# Mutating a minibinder against a DUF3368 domain-containing protein

The target, a DUF3368 domain-containing protein from a Verrucomicrobiota bacterium, or possibly one domain of it: MNVVVSDTSPLHYLILCGSEEVLPRLFARVFIPPAVLRELQHAGAPPAVSSWAAALPAWVTVQAPQSLDVSLAVDPGESEAICLAREIKADAILMDDRAGRAAATHCGLRVIGTLGLLEQAAARGFLDFAEVMKKLGNTNVRLDPGLVKAALARDAARRSGLR

The starting binder, 81 residues long: VSEEEEERLRRLAREAFRAFLELMEREGRRVKGPEEAREAFALRFLAWYARWYPLDPEEEARLERAWRRLYREWLRRRRRQ

In silico complex, binder last:
């Protein structure tokens, strides 16, 4: 995978866990639409997030879709992200919200959530999965406990060399 | 609701509407969807924008009224063009 578009949530939580720098190691191009940037820059966002968004790293490209499909019935950030991902033929969209993921899947996009992204980074040796999951647990993130347990088990098996 | 609070809500509505216009009227942008979907999107936009601000139900209602006035004026201008 080379080109991705990110919604707010995956970036938000990666930044809170100090893990956002895995993105340029996993992907060649990372895009965010202006609506997502606005969410990250909001004064109500945690300072780590708003500070990051105020001084974007060079590996982030901000780009608006030329066409906006308002019939997707999702939030503005998700609407822009899905429309952009289709236009640039992104390899995947980074998105957590269930309705947003369903809309993206219906549009033919491959969807990666925060948990899956962290698993991929851990499998590549870019981070310690158990350590990052502890940091993530100190945030307001809502993750299915069964999915988290399964992901931790896969990580443990991978680290021990088991199949 | 104080006069200061009312003016804050009017400023917030104008701010939200400028952001809405930046999204909807970006140069080269094509907006797809039937009129009812466009109207539903506009209301979702205000709700999405306003979630950044702690507002009680009365404040939310006043914000929505200010927003709807701006939205209706925008629609009238577009239809005349």
């Amino acid at each position: 995978m080379n080109v991705v578009v990110s919604d707010t949530s995956p970036l938000h939580y990666l930044i809170l866990c100090g893990s956002e720098e895995v993105l340029p190691r996993l992907f060649a191009r990372v895009f965010i639409p202006p609506a997502v940037l606005r969410e990250l820059q909001h004064a109500g966002a945690p300072p780590a997030v708003s500070s990051w968004a105020a001084a974007l790293p060079a590996w982030v490209t901000v780009q608006a879709p030329q066409s906006l499909d308002v019939s997707l019935a999702v939030d503005p950030g998700e609407s822009e992200a899905i429309c952009l991902a289709r236009e640039i033929k992104a390899d995947a969209i980074l998105m957590d919200d269930r309705a947003g993921r369903a809309a993206a899947t219906h549009c033919g996009l491959r969807v990666i959530g925060t948990l899956g992204l962290l698993e991929q980074a851990a499998a590549r040796g870019f981070l310690d999965f158990a350590e990052v999951m502890k940091k993530l647990g100190n945030t307001n993130v809502r993750l299915d406990p069964g999915l988290v347990k399964a992901a931790l088990a896969r990580d443990a098996a991978r680290r021990s060399g088991l199949r | 609701v104080s006069e200061e609070e009312e003016e804050r809500l009017r400023r917030l509505a104008r701010e939200a509407f400028r952001a809405f216009l930046e999204l909807m009227e970006r140069e080269g942008r094509r907006v797809k969807g039937p009129e009812e979907a466009r109207e539903a999107f506009a209301l979702r936009f205000l709700a999405w924008y306003a979630r950044w601000y702690p507002l009680d139900p009365e404040e939310e209602a006043r914000l929505e009224r200010a927003w709807r006035r701006l939205y209706r004026e925008w629609l009238r201008r577009r239809r005349r063009q």

The site on the target combines a loop from Ala64 to Asp75, carrying the nonpolar Leu68 and Val70, with two helical stretches. One holds Pro76 and Glu80, and the other holds Arg38 and Glu39, with His42 just beyond it. The binder meets this surface with its first two helices and the loops that follow them.

All structures and outcomes here come from computation, and none has been measured. Each mutant is made from and compared with the reference, the best design so far.

1. The way I read the prediction, R29E+A37I is a large loss for binding. In the reference, binder loop residue Arg29 forms a salt bridge with target Glu80, while Ala37 in helix 2 rests against target Val70 and Ser71. The mutant cannot be placed reliably, so explanations are inferences: glutamate may repel Glu80, and isoleucine may crowd the target loop.

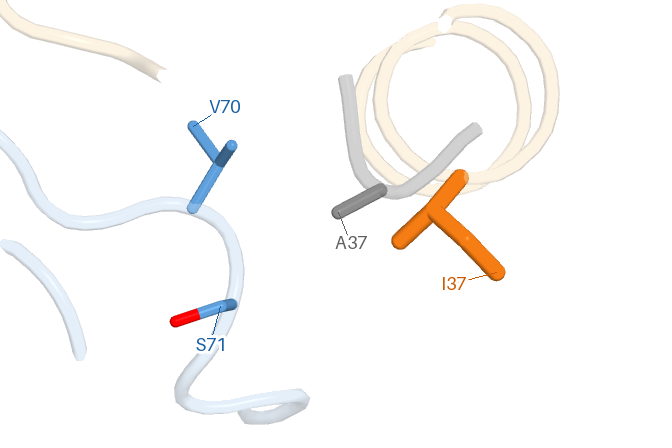
A37I is overlaid on the earlier pose, with the old side chain gray, the new one orange, and target Val70 and Ser71 blue. These views use one predicted model apiece and draw its polar contacts as dashes; a bond that most other predictions lack is treated as absent in the text.

2. Against the target, the E22D+R44W mutant is predicted to perform far worse than the reference. Binder Glu22 in helix 1 pairs with target Arg38, and binder Arg44 in helix 2 hydrogen-bonds to the backbone of target Val70 and Val74. No dependable pose emerges after mutation. Aspartate may be too short for the salt bridge, and tryptophan is unlikely to reproduce both hydrogen bonds.

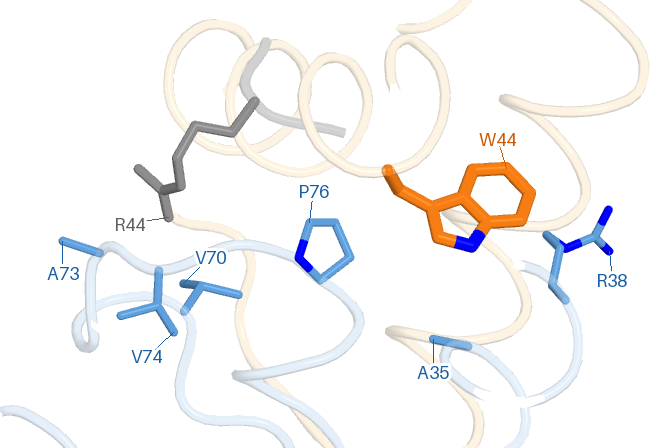
R44W is overlaid on the earlier pose near target Val70, Ala73 and Val74.

3. Should R38Q+F41M+F45Q be made, recognition of the target is expected to deteriorate sharply. All three positions lie in binder helix 2, where Arg38 touches target Val70, Phe41 spans target Leu68, Val70 and Pro76, and Phe45 also covers Pro76. The mutant's placement is uncertain, but taking two aromatic rings off a nonpolar patch is a plausible cause.

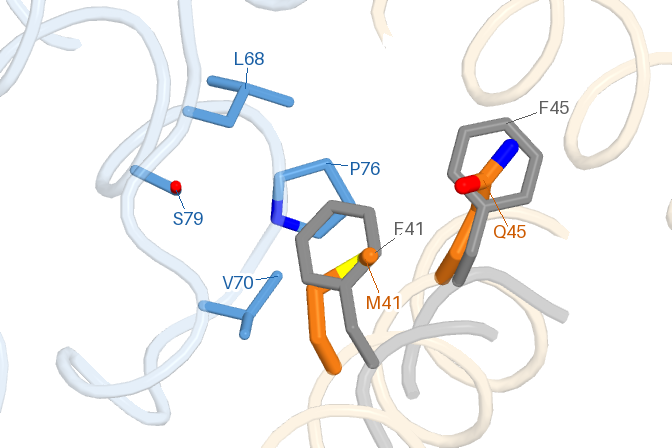
F41M+F45Q is shown with target Leu68, Val70, Pro76 and Ser79.

4. The binder is altered by R51K+W52Y, and its predicted grip on the target is thereby tightened. At the end of helix 2, binder Lys51 keeps arginine's salt bridge to target Glu39 and also packs against that residue. In the following loop, binder Tyr52 retains tryptophan's contact with target His42 and adds target Gly44. The smaller side chains may fit this edge better, though their contributions cannot be separated. Both are carried forward in the new reference.

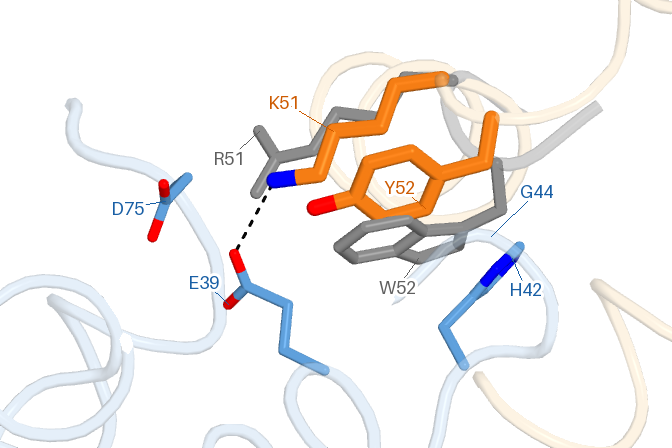
R51K+W52Y is shown with target Glu39, His42 and Gly44.

5. The computed outcome of A19L+E22Q+L23I is a strongly destabilized complex. In binder helix 1, Leu19 now presses on target Arg38, which alanine only grazes, while Gln22 gives up the salt bridge to it. Binder Trp48 loses its contact with that arginine too. Binder Ile23 only brushes target Leu68, where leucine packs properly. The lost charge pair, crowding around the arginine or isoleucine's earlier branching could each contribute.

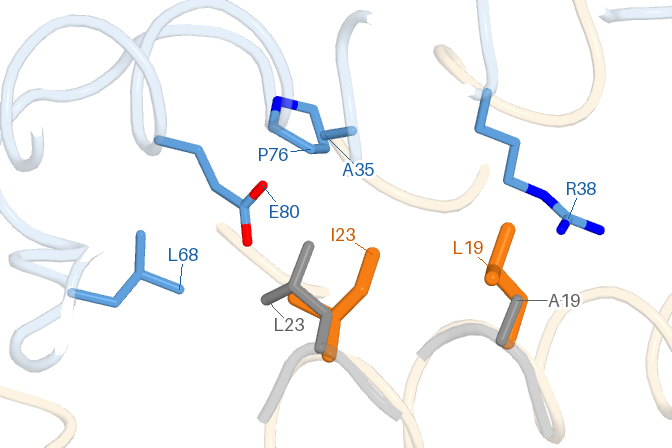
A19L+L23I is shown with target Arg38, Leu68 and Glu80.

6. Against the target, E22Y+L23I+F41L is modelled as performing far worse than the reference. It replaces the binder's partner for target Arg38 and two side chains that cover target Leu68, and yields no trustworthy pose. Tyrosine cannot form the salt bridge, and leucine offers less surface than phenylalanine, but no single mutation can be blamed.

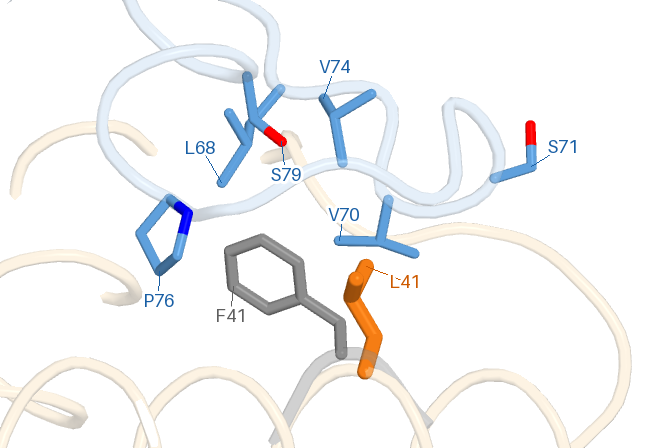
F41L is overlaid on the earlier pose near target Leu68, Val70 and Pro76.

7. Should R14E+L23M+E27Y be made, recognition of the target is predicted to improve. All three lie in binder helix 1, and position 14 makes no lasting contact before or after. Met23 extends leucine's contact with target Leu68 to Pro76 and Glu80. Where Glu27 only skims target Gln66, Tyr27 lies along target Pro65 through Leu68 and both packs against and hydrogen-bonds to target Glu80.

Binder Arg30 gains a hydrogen bond to the backbone of target Gln66, while binder Arg26 releases target Ala64 and binder Arg29 releases target Pro65 and Leu68. A flexible nonpolar chain and a hydroxyl-tipped ring probably suit this mixed surface well enough to outweigh those losses. This mutant becomes the reference.

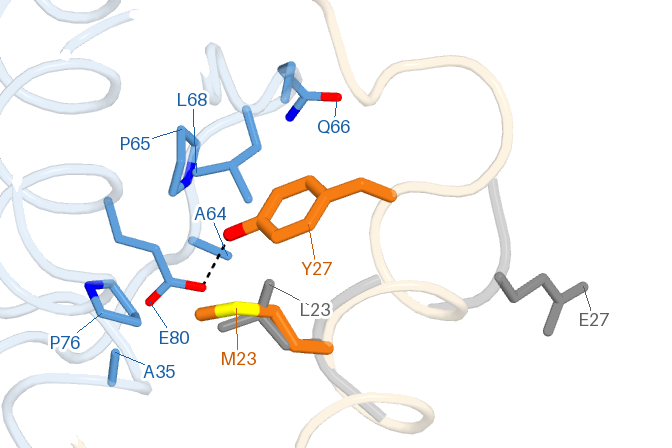
L23M+E27Y is shown near target Gln66, Leu68, Pro76 and Glu80, with the old binder overlaid on the new pose.

8. As I see it, K32E+F41Q is a large loss for predicted binding. Binder loop residue 32 keeps its hydrogen bonds to target Leu68 and Val70, which run backbone to backbone. Binder Gln41 still touches target Val70 and gains a hydrogen bond to the backbone of target Val74, but lacks the ring's contacts with Leu68 and Pro76. Binder Tyr27, Val31 and Ala37 also lose contacts along the target loop. The new bond seems a poor trade for nonpolar packing, although the charge reversal may also matter.

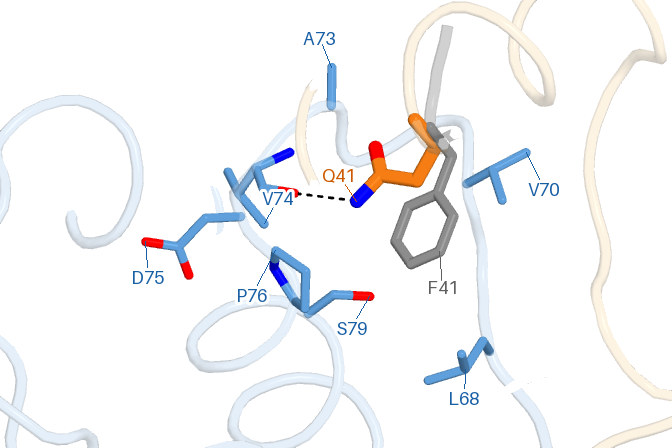
F41Q is shown with target Leu68, Val70, Val74 and Pro76.

9. The binder is altered by E3P+D56S+A66I, and its modelled grip stays about as it was. These binder positions, in helix 1, a loop and helix 3 respectively, have no lasting contact with the target in either design, which probably explains the indifference. The reference stands.

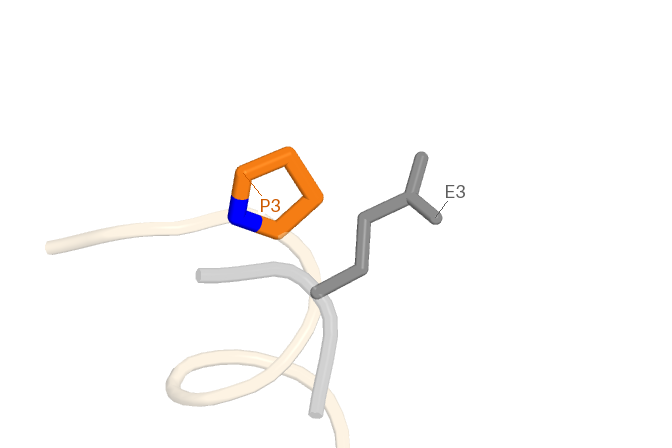
E3P is shown with no target residue close enough to draw.

10. The predicted outcome of L43E+P54G+L63A is a destabilized complex. None of these binder positions engages the target before or after, yet the interface shifts. Binder Arg44 loses its hydrogen bond to target Val70, binder Trp48 its packing against target Arg38, and binder Lys51 its salt bridge to target Glu39, while new contacts appear at binder Ala19, Arg30 and Tyr53. Removing leucines from helices 2 and 3 may unsettle the fold that supports the interface.

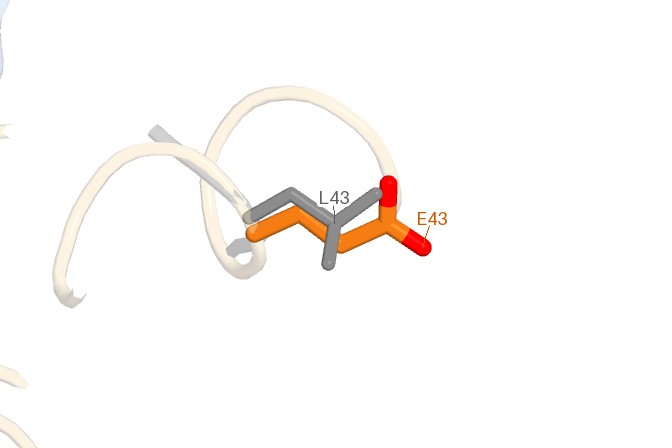
L43E is shown with no target residue near enough to include.

11. Against the target, R26Y+R38V is expected to perform on par with the reference. By now, binder Arg26 in helix 1 touches target Pro34 and forms a salt bridge with target Glu80. Tyrosine exchanges both for contact with target Ala64, suggesting that this bridge is replaceable. Binder residue 38 only grazes target Val70 as either arginine or valine. Neither mutation is kept.

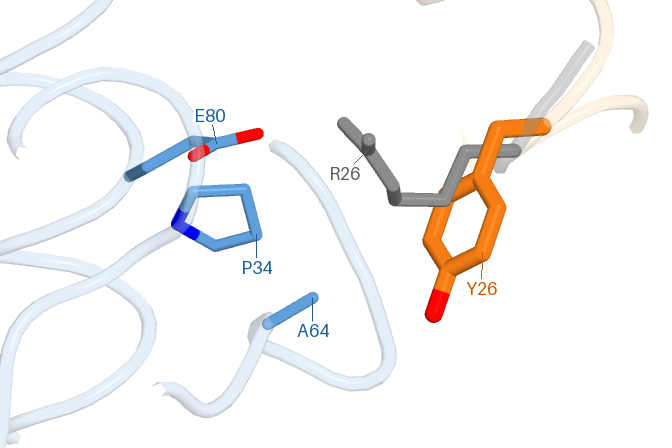
R26Y is shown with target Pro34, Ala64 and Glu80.

12. Should R38V+Y53E be made, predicted recognition continues essentially unaltered. Binder Val38 again just brushes target Val70. Binder loop residue 53 loses its contact with target His42, while binder Tyr52 picks up target Ala45, perhaps compensating. The reference is retained.

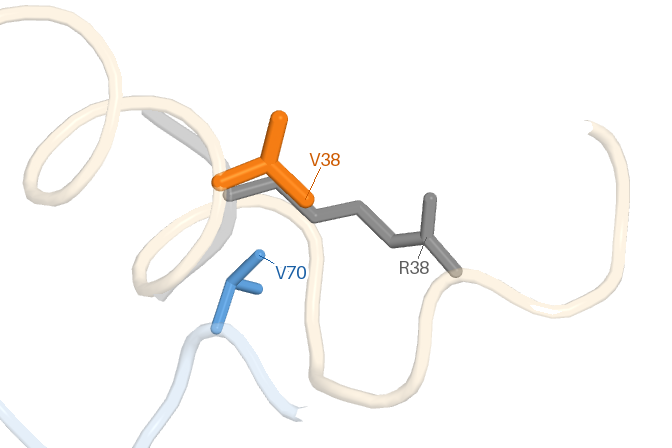
Binder mutation R38V is shown with target Val70.

13. The binder is altered by R10E+R26Y+Y53E, leaving its computed grip much the same. Binder position 10 in helix 1 stays off the interface, and Tyr26 and Glu53 repeat the contact changes just seen. Binder Met23 loses target Pro76, and the salt bridge from binder Glu22 to target Arg38 disappears. That cautions against blaming this bridge alone for mutants 2, 5 and 6. Nothing is carried forward.

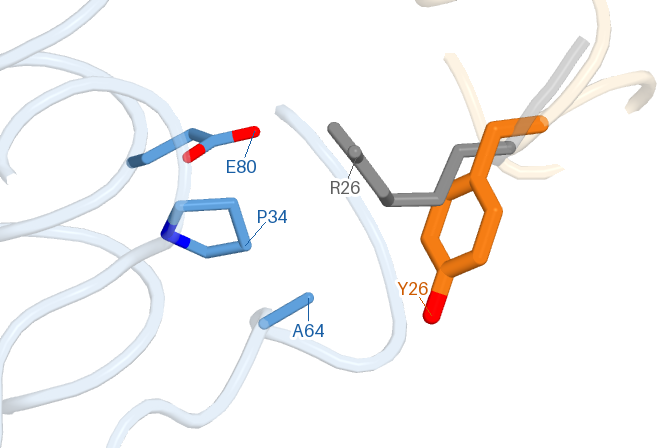
R26Y appears beside target Pro34, Ala64 and Glu80.

14. On my reading, R10E+P54G is a non-event for predicted binding. Neither binder position holds the target before or after, and binder Arg30 adds packing against target Gln66 without evident benefit. Because glycine is tolerated at loop position 54 here, L43E or L63A becomes the likelier cause in mutant 10. The reference stays.

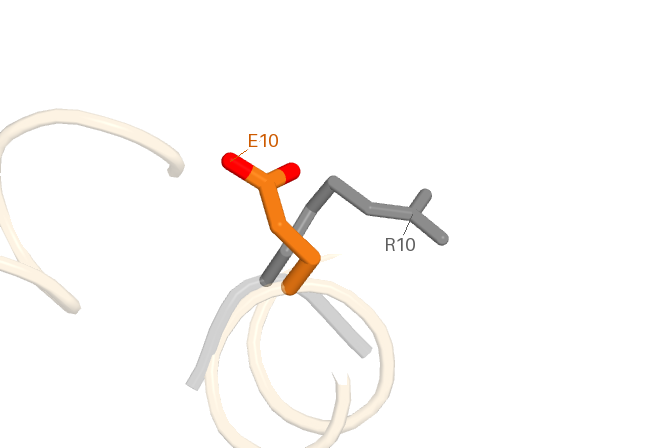
R10E is shown with no target residue within drawing range.

15. The modelled outcome of R26Q+A37I+F41L is a much less stable complex. Binder Gln26 loses the salt bridge to target Glu80 and makes only glancing contacts. Binder Ile37 and Leu41 both keep target Val70, but the first loses target Ser71 and the second target Leu68 and Pro76. Binder Val31 loses its packing against Val70, and binder Arg44 its hydrogen bond there. The resemblance to mutant 8 points to the missing ring, without isolating it.

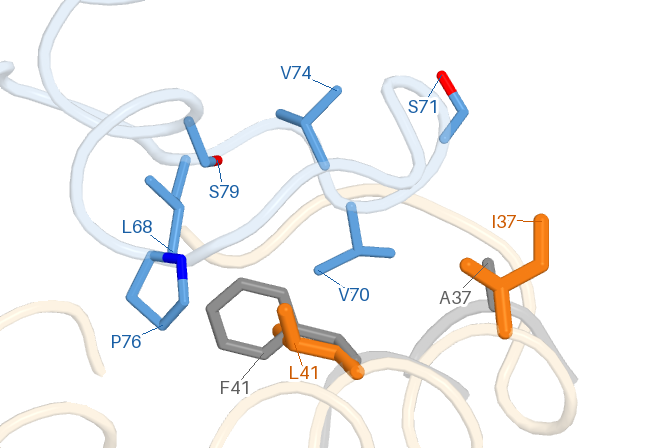
A37I+F41L is shown with target Leu68, Val70, Ser71 and Pro76.

The best design is mutant 7, which carries R14E+L23M+E27Y+R51K+W52Y and is predicted to bind far better than the start: VSEEEEERLRRLAEEAFRAFLEMMERYGRRVKGPEEAREAFALRFLAWYAKYYPLDPEEEARLERAWRRLYREWLRRRRRQ

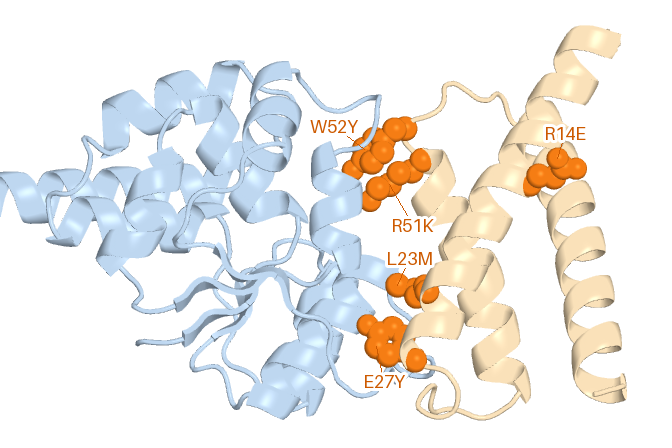
The final complex shows the target in pale blue and the binder in pale orange, with side chains that differ from the start as orange spheres.

The predictions favor a binder that covers target Leu68, Val70 and Pro76 with nonpolar side chains: phenylalanine at binder positions 41 and 45, and methionine at 23, together with a tyrosine at 27 that also hydrogen-bonds to target Glu80. The target loop's backbone takes hydrogen bonds from the binder backbone at 30 and 32 and from binder Arg30 and Arg44, with a small alanine nearby at binder position 37. Across the site, the favored binder sets Trp48 between the target's helical stretches, Glu22 against target Arg38, Lys51 against target Glu39 and Tyr52 against target His42.

Binder positions 26, 38 and 53 appear more forgiving. The predictions argue most consistently against replacing binder Phe41 or Glu22, and also against isoleucine at 23 or 37, tryptophan at 44, and removing Leu43 and Leu63 together. Each warning comes from mutations made in combination, so the share of any one residue remains an inference.